# Designing a minibinder against a DUF6362 domain-containing protein

The target is a DUF6362 domain-containing protein from Alphaproteobacteria.

Target sequence: METSVPDQILARLTEAVEVIAVTGKGDGPRAVLASWPECQGKIARRRRTYPPRAISRAEEAITWFSLIEDPDARRALQFEVMCKAGGGKFSRICEKYGWKRSTVTSRNKAVLRRLAKRLGEESPVDH

Starting binder sequence: QEENKELKKEIEELIEELEKEAKKKTDDFEKFFIKMPIYWLKYILNKEVYSNKRLRRRIKIFKEAVKSIKKQ

A model of the two together, with the target as the first chain:
């Protein structure tokens, strides 16, 4: 069963946040994540270290949020990714900010499709 | 040779540019997602395992990110 391209991009973004939270230097990443406890689960599921391939994927993917020009869309996707990375519930973020979850999730998928298309244009392979 | 030093200097310049962009944001959440590349670039500077090829690839990726952030 192949995952969809939007789901693949979402998985890459989620991995990038996970890796940086563990590998990142100092208090920065963890202090910010603590500011949104709604994005954190009850049980820590994170690895303590990551293999070189995961680190390389994270290095590339962490910049992809900057390619989303609409600030509201970027923010909504960033929260969904943070919740997936932290094991929390995106619905709690939606409740906190007054978002309709189904609407935001559908928009996030459209954003992920646009992001995937742009990444293909910037890194053409086999052509 | 001196190429590795020059590439690390380029990474330091990218960090400075990103820090300037982060200061322009008033929202802490937006600041965080600009600071994530900063934290990572600083990590790269402290790791002496990165070859010139890896540094060039990272610089290319992060230059695109800086261009995108400046357009926001």
């Amino acid at each position: 069963m192949e995952t969809s391209v939007p789901d693949q991009i979402l998985a890459r973004l989620t991995e990038a946040v996970e890796v940086i939270a563990v590998t990142g230097k100092g208090d920065g990443p963890r202090a910010v994540l603590a500011s949104w406890p709604e994005c954190q689960g009850k049980i820590a599921r994170r690895r303590r270290t990551y293999p070189p391939r995961a680190i390389s994927r994270a290095e590339e993917a962490i910049t992809w949020f900057s390619l989303i020009e609409d600030p509201d869309a970027r923010r909504a996707l960033q929260f969904e990714v943070m919740c997936k990375a932290g094991g929390g519930k995106f619905s709690r973020i939606c409740e906190k900010y007054g978002w309709k979850r189904s609407t935001v999730t559908s928009r996030n998928k459209a954003v992920l499709r646009r992001l995937a298309k742009r990444l293909g244009e910037e890194s053409p392979v086999d052509h | 040779q001196e190429e590795n030093k020059e590439l690390k200097k380029e990474i330091e310049e990218l960090i400075e540019e990103l820090e300037k962009e982060a200061k322009k944001k008033t929202d802490d959440f937006e600041k965080f997602f600009i600071k994530m590349p900063i934290y990572w670039l600083k990590y790269i500077l402290n790791k002496e395992v990165y070859s010139n090829k890896r540094l060039r690839r990272r610089i290319k990726i992060f230059k695109e990110a800086v261009k995108s952030i400046k357009k926001q």

All structures and effects on binding here are computed predictions, not measurements.

## Step 1: F33W

F33W makes the binder stickier toward the target, in the prediction. F33, in the binder's second helix, rests against target F65, Q78 and M82. Tryptophan keeps these partners and also reaches target V17, so its larger ring probably fills this mostly hydrophobic pocket better. This variant becomes the template, the best design so far.

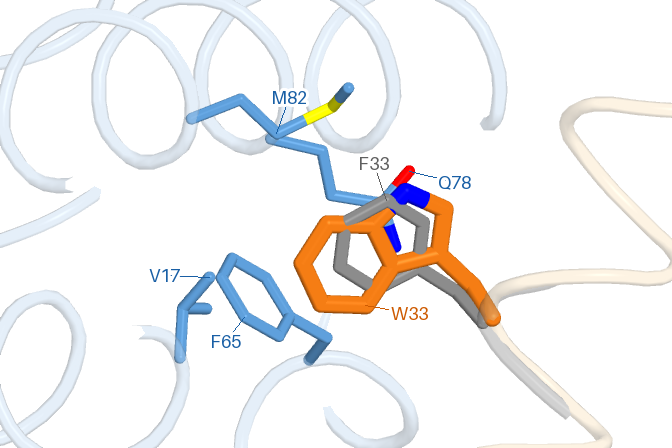
F33W beside target V17, F65, Q78 and M82, with the old side chain gray, the new one orange and target residues blue. Only one of the repeated predictions is pictured each time, with dashes for its possible hydrogen bonds; the discussion ignores those that don't recur across predictions.

## Step 2: W33S and A65S

The model says W33S with A65S greatly weakens the interface. It cannot place this variant reliably, so the new contacts are unknown. Serine would leave the W33 pocket largely empty, a plausible cause, but the change at binder A65, which lies against target T63, may contribute. The template stays.

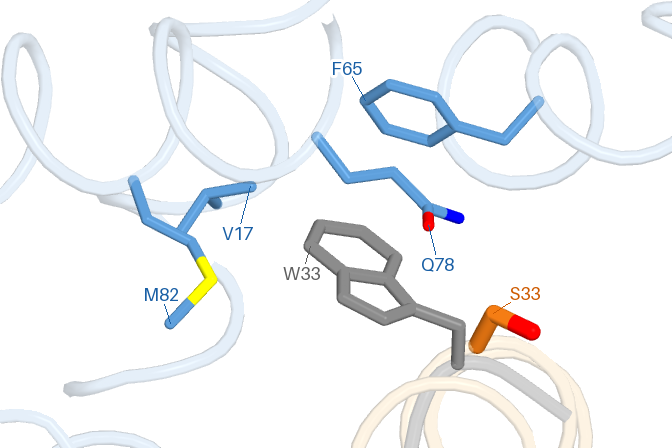
W33S overlaid on the earlier pose, with target V17, F65, Q78 and M82.

## Step 3: W40F

With W40F, predicted binding rises. In the second helix, phenylalanine gives up tryptophan's contact with target I55 but retains V19, I20, A58, E59 and I62. Binder R58 also gains hydrogen bonds to target S56, so the smaller ring may let the surfaces settle together better. W40F joins the template.

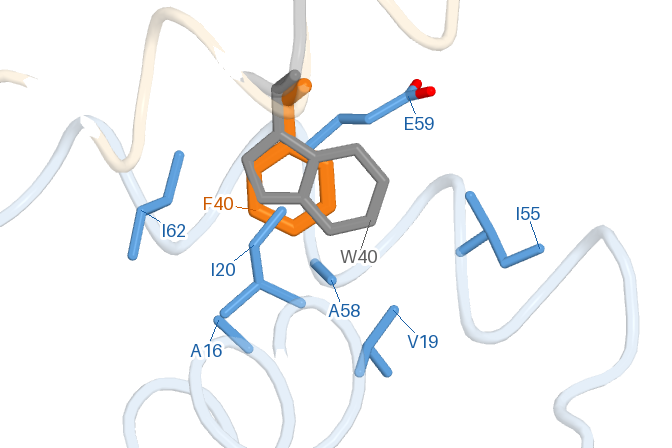
W40F among target A16, V19, I20, I55, A58, E59 and I62.

## Step 4: E30D and K60I

E30D with K60I is likely on par with the template. Binder E30 only grazes target R75, whereas aspartate forms a salt bridge with it. Position 60 makes no lasting contact as either residue. The new charge pair brings no evident benefit, and neither mutation is kept.

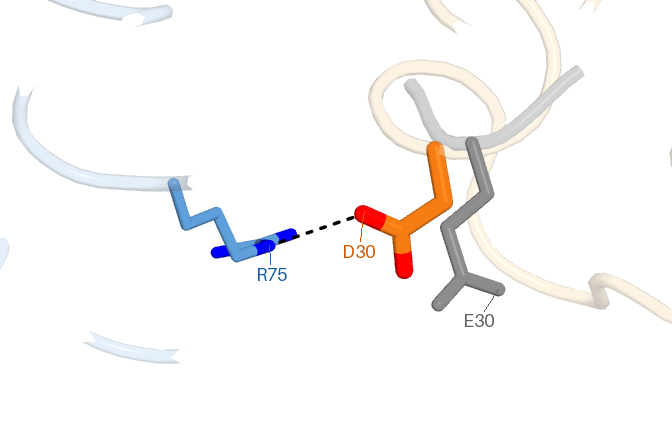
E30D next to target R75.

## Step 5: F62L

F62L renders the binder much less sticky in the model. From the third helix, F62 lies across target E59, I62 and T63, while leucine merely brushes T63. Hydrophobicity alone seems insufficient here, and the ring's breadth probably matters. The template keeps F62.

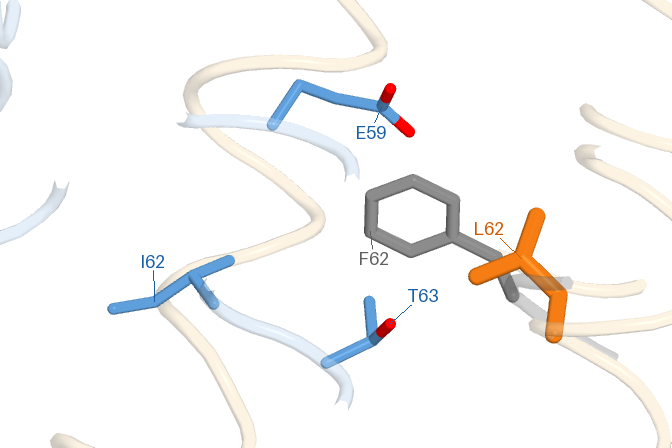
F62L with target E59, I62 and T63.

## Step 6: F32K

The model says F32K leaves the interface about as strong as before. Binder F32 sits against target P29, V32 and L33, whereas lysine only skims A31, S35 and M82. The binder shifts, its D27 trading target R75 for Y97 and its F29 leaving R75 and Q78 while gaining I93. These new contacts may offset the losses. The template is unchanged.

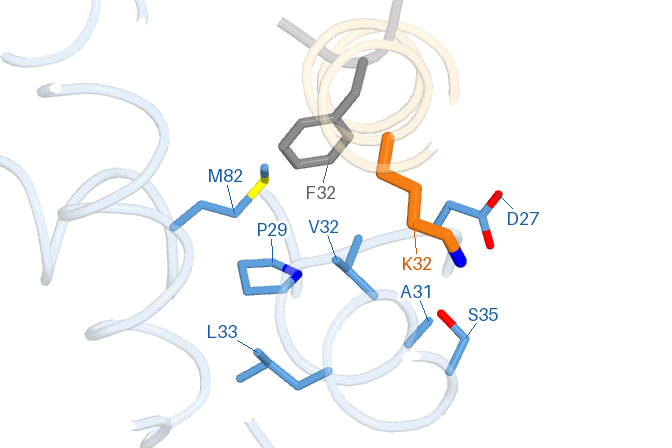
F32K near target D27, P29, A31, V32, L33, S35 and M82.

## Step 7: F62L and A65Q

With F62L and A65Q, predicted binding drops sharply. Leucine loses the ring's hold on target E59, I62 and T63, and glutamine only brushes T63 and S66, where alanine sat against T63. Step 5 suggests F62L is enough to explain the drop. Both mutations are discarded.

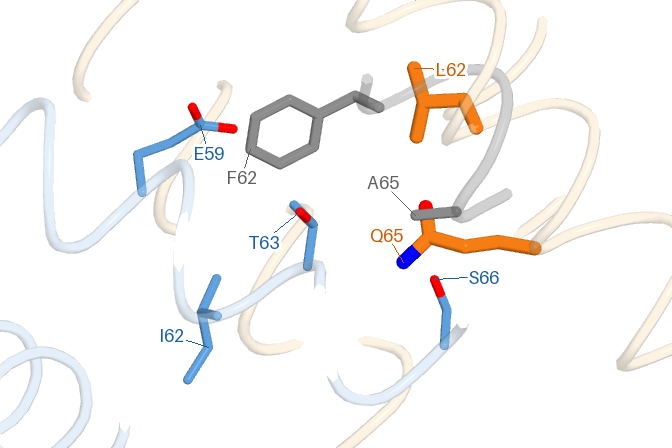
F62L and A65Q facing target E59, I62, T63 and S66.

## Step 8: W33N and A65L

W33N with A65L likely gives a far poorer binder than the template. Asparagine hydrogen-bonds to target Q78 but abandons V17, F65 and M82, while leucine preserves alanine's contact with T63. A polar contact probably cannot replace so much buried hydrophobic surface, though this pair does not separate the mutations. The template stands.

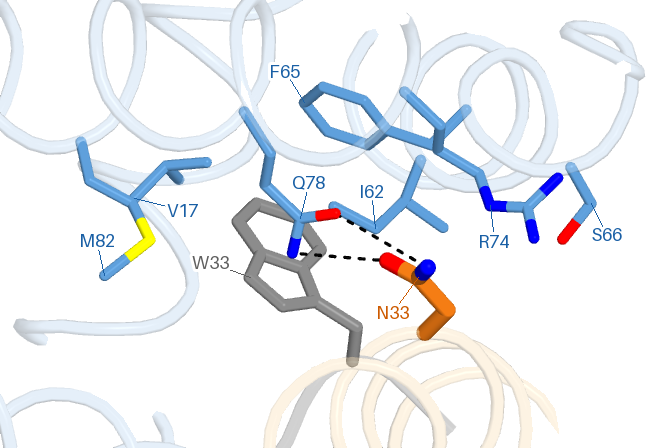
W33N with target V17, I62, F65, S66, R74, Q78 and M82.

## Step 9: F29L and F62M

F29L with F62M makes the binder far less sticky, as modelled. In the second helix, L29 retains target W36, R75, F79 and M82 but loses Q78. M62 holds T63 but loses E59 and I62, and binder Y50's hydrogen bond to target E59 disappears. Either missing ring could be responsible, although the loss at 62 resembles step 5. Neither mutation is kept.

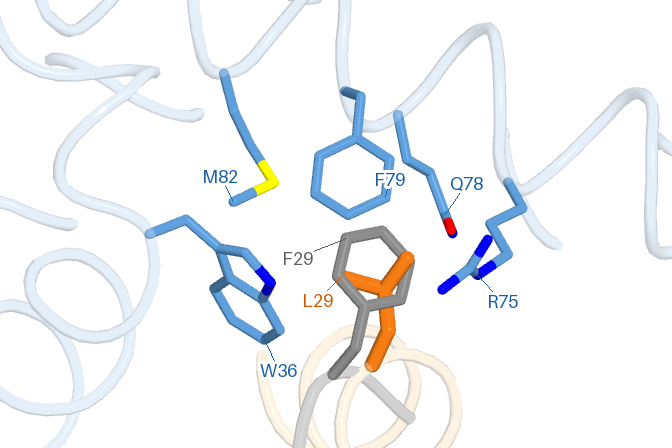
F29L among target W36, R75, Q78, F79 and M82.

## Step 10: Y43F

The model says Y43F leaves the interface intact. Both rings rest on target I55 from the second helix, suggesting that the hydroxyl contributes little. The template retains Y43.

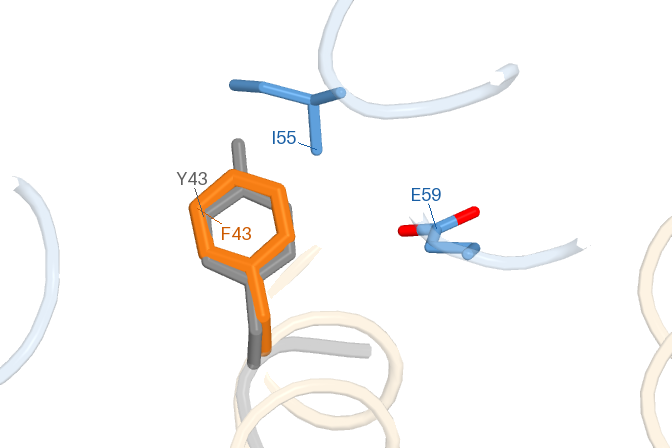
Y43F beside target I55 and E59.

## Step 11: R58Y

With R58Y, predicted binding falls steeply. From the third helix, R58 hydrogen-bonds to target S56 and forms a salt bridge with E59. The variant has no dependable modelled placement, so the cause is uncertain, but a bulky, rigid ring may fit this polar spot badly. R58 remains.

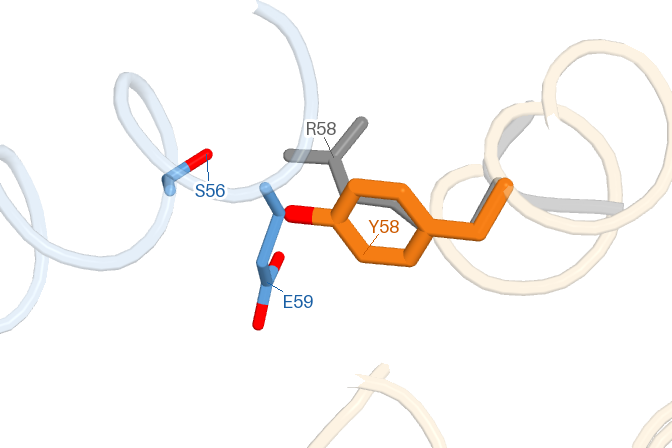
R58Y overlaid on the earlier pose, with target S56 and E59.

## Step 12: A65L

A65L likely binds about as well as the template. Alanine and leucine both contact target T63, so the extra bulk seems tolerated but unrewarded. This points to W33N as the main problem in step 8. The template keeps A65.

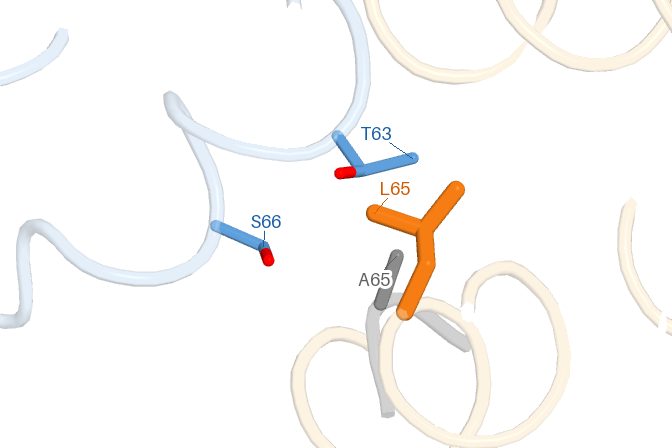
A65L next to target T63 and S66.

## Step 13: E64R and S68A

E64R with S68A renders the binder stickier in the prediction. In the third helix, E64 has no stable partner, but arginine lies along target L67 and forms a salt bridge with E122. Position 68 contacts target S66 as either residue. The charge reversal is the more visible explanation, though neither mutation is tested alone. Both enter the template.

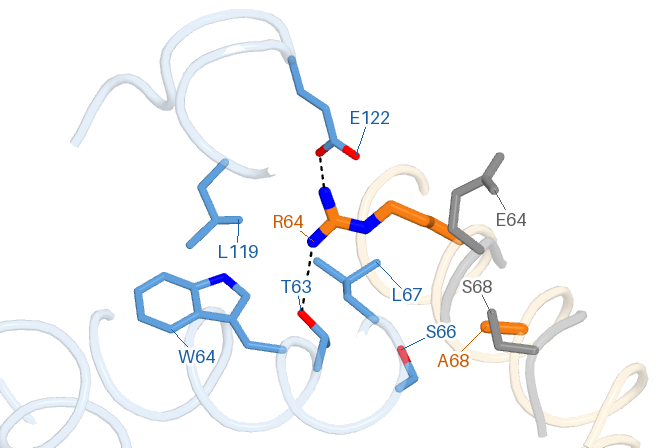
E64R and S68A with target T63, W64, S66, L67, L119 and E122.

## Step 14: R54S and R58L

The model says R54S with R58L leaves interface strength about the same. Both salt bridges from these arginines to target E59 vanish, as do the hydrogen bonds to S56, while binder I61 picks up target T63. These polar contacts therefore seem dispensable here, so the R58Y result may reflect tyrosine's shape more than lost charge. The template keeps both arginines.

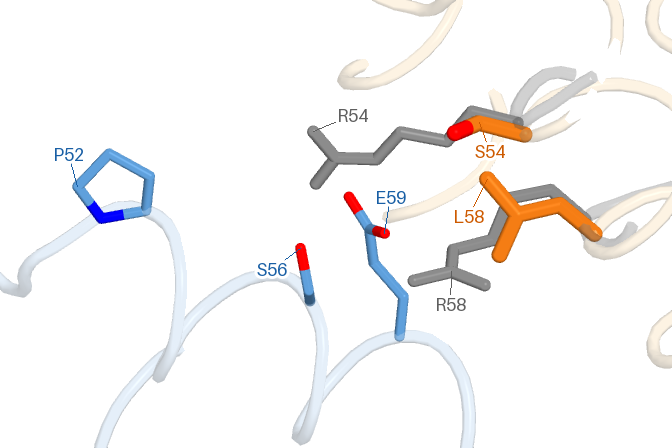
R54S and R58L near target P52, S56 and E59.

## Step 15: Y39R

With Y39R, predicted binding holds steady. Arginine, in the second helix, keeps tyrosine's contacts with target I20 and P29. It adds contact with target G24, a hydrogen bond to the T23 backbone and a salt bridge with D27. The cost of taking charged groups out of water may cancel these gains. Y39 stays.

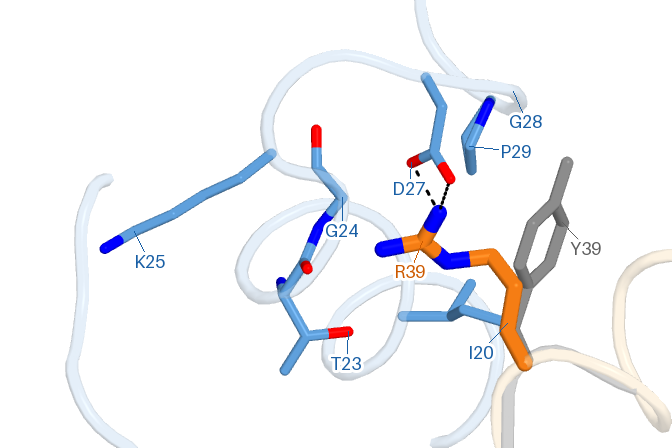
Y39R with target I20, T23, G24, K25, D27, G28 and P29.

## Step 16: Q1S and F32K

Q1S with F32K likely gives a better binder than the template. Position 1 stays clear of the target. Lysine loses target P29 but keeps V32, adds W36 and hydrogen-bonds to S35, plausibly suiting a site that needs a nonpolar stem and a polar tip. Binder M36 gains target V32 and L33, while it and W33 both lose V17.

F32K alone made no difference in step 6, before E64R and S68A. Either that changed background or Q1S could matter, so lysine cannot take sole credit. Both mutations are kept.

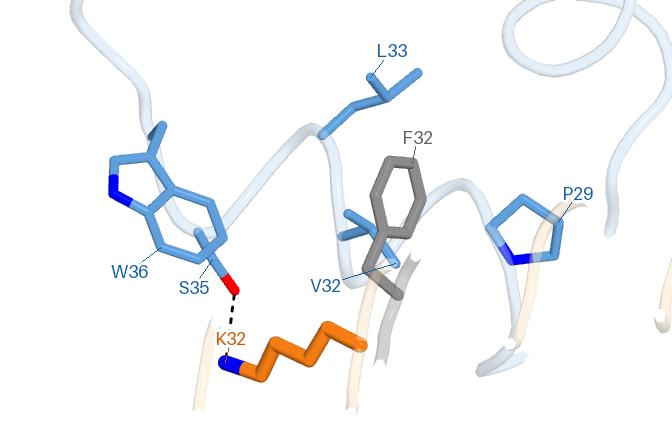
F32K with target P29, V32, L33, S35 and W36.

## The final design

The step 16 template is the best overall and is predicted to bind far better than the start, with a confidently modelled interface. It carries Q1S, F32K, W33, F40, R64 and A68 as its changed features, the last four arising from F33W, W40F, E64R and S68A.

Final binder sequence: SEENKELKKEIEELIEELEKEAKKKTDDFEKKWIKMPIYFLKYILNKEVYSNKRLRRRIKIFKRAVKAIKKQ

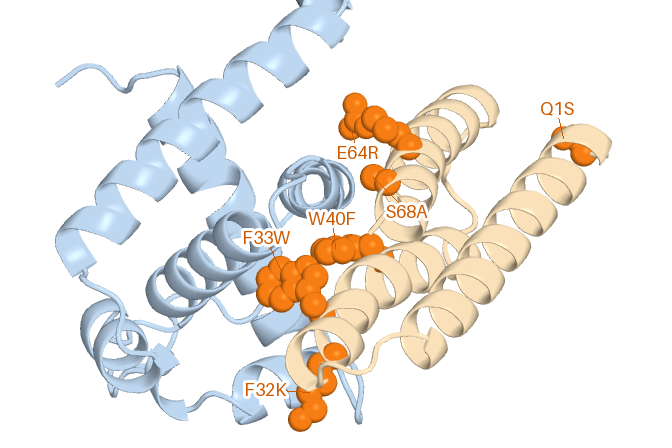
The final complex, with the target pale blue, the binder pale orange and side chains that differ from the start as orange spheres.

## What this target wants

The predictions favor aromatic anchors sized to their sites. Binder position 33 prefers tryptophan against target F65, Q78 and M82. Position 40 prefers phenylalanine to tryptophan against target V19, I20 and I62, and position 62 wants phenylalanine across target E59, I62 and T63. Binder F29, against target W36 and F79, is also worth preserving, although it is never changed alone.

Around these anchors, the model favors R64 facing target E122, together with A68, and K32 near target S35 in the final background. Positions 39, 43 and 65 tolerate some variation, and added salt bridges do not reliably improve predicted binding. The predictions argue against small polar residues at 33, leucine and possibly methionine at 62, and tyrosine at 58.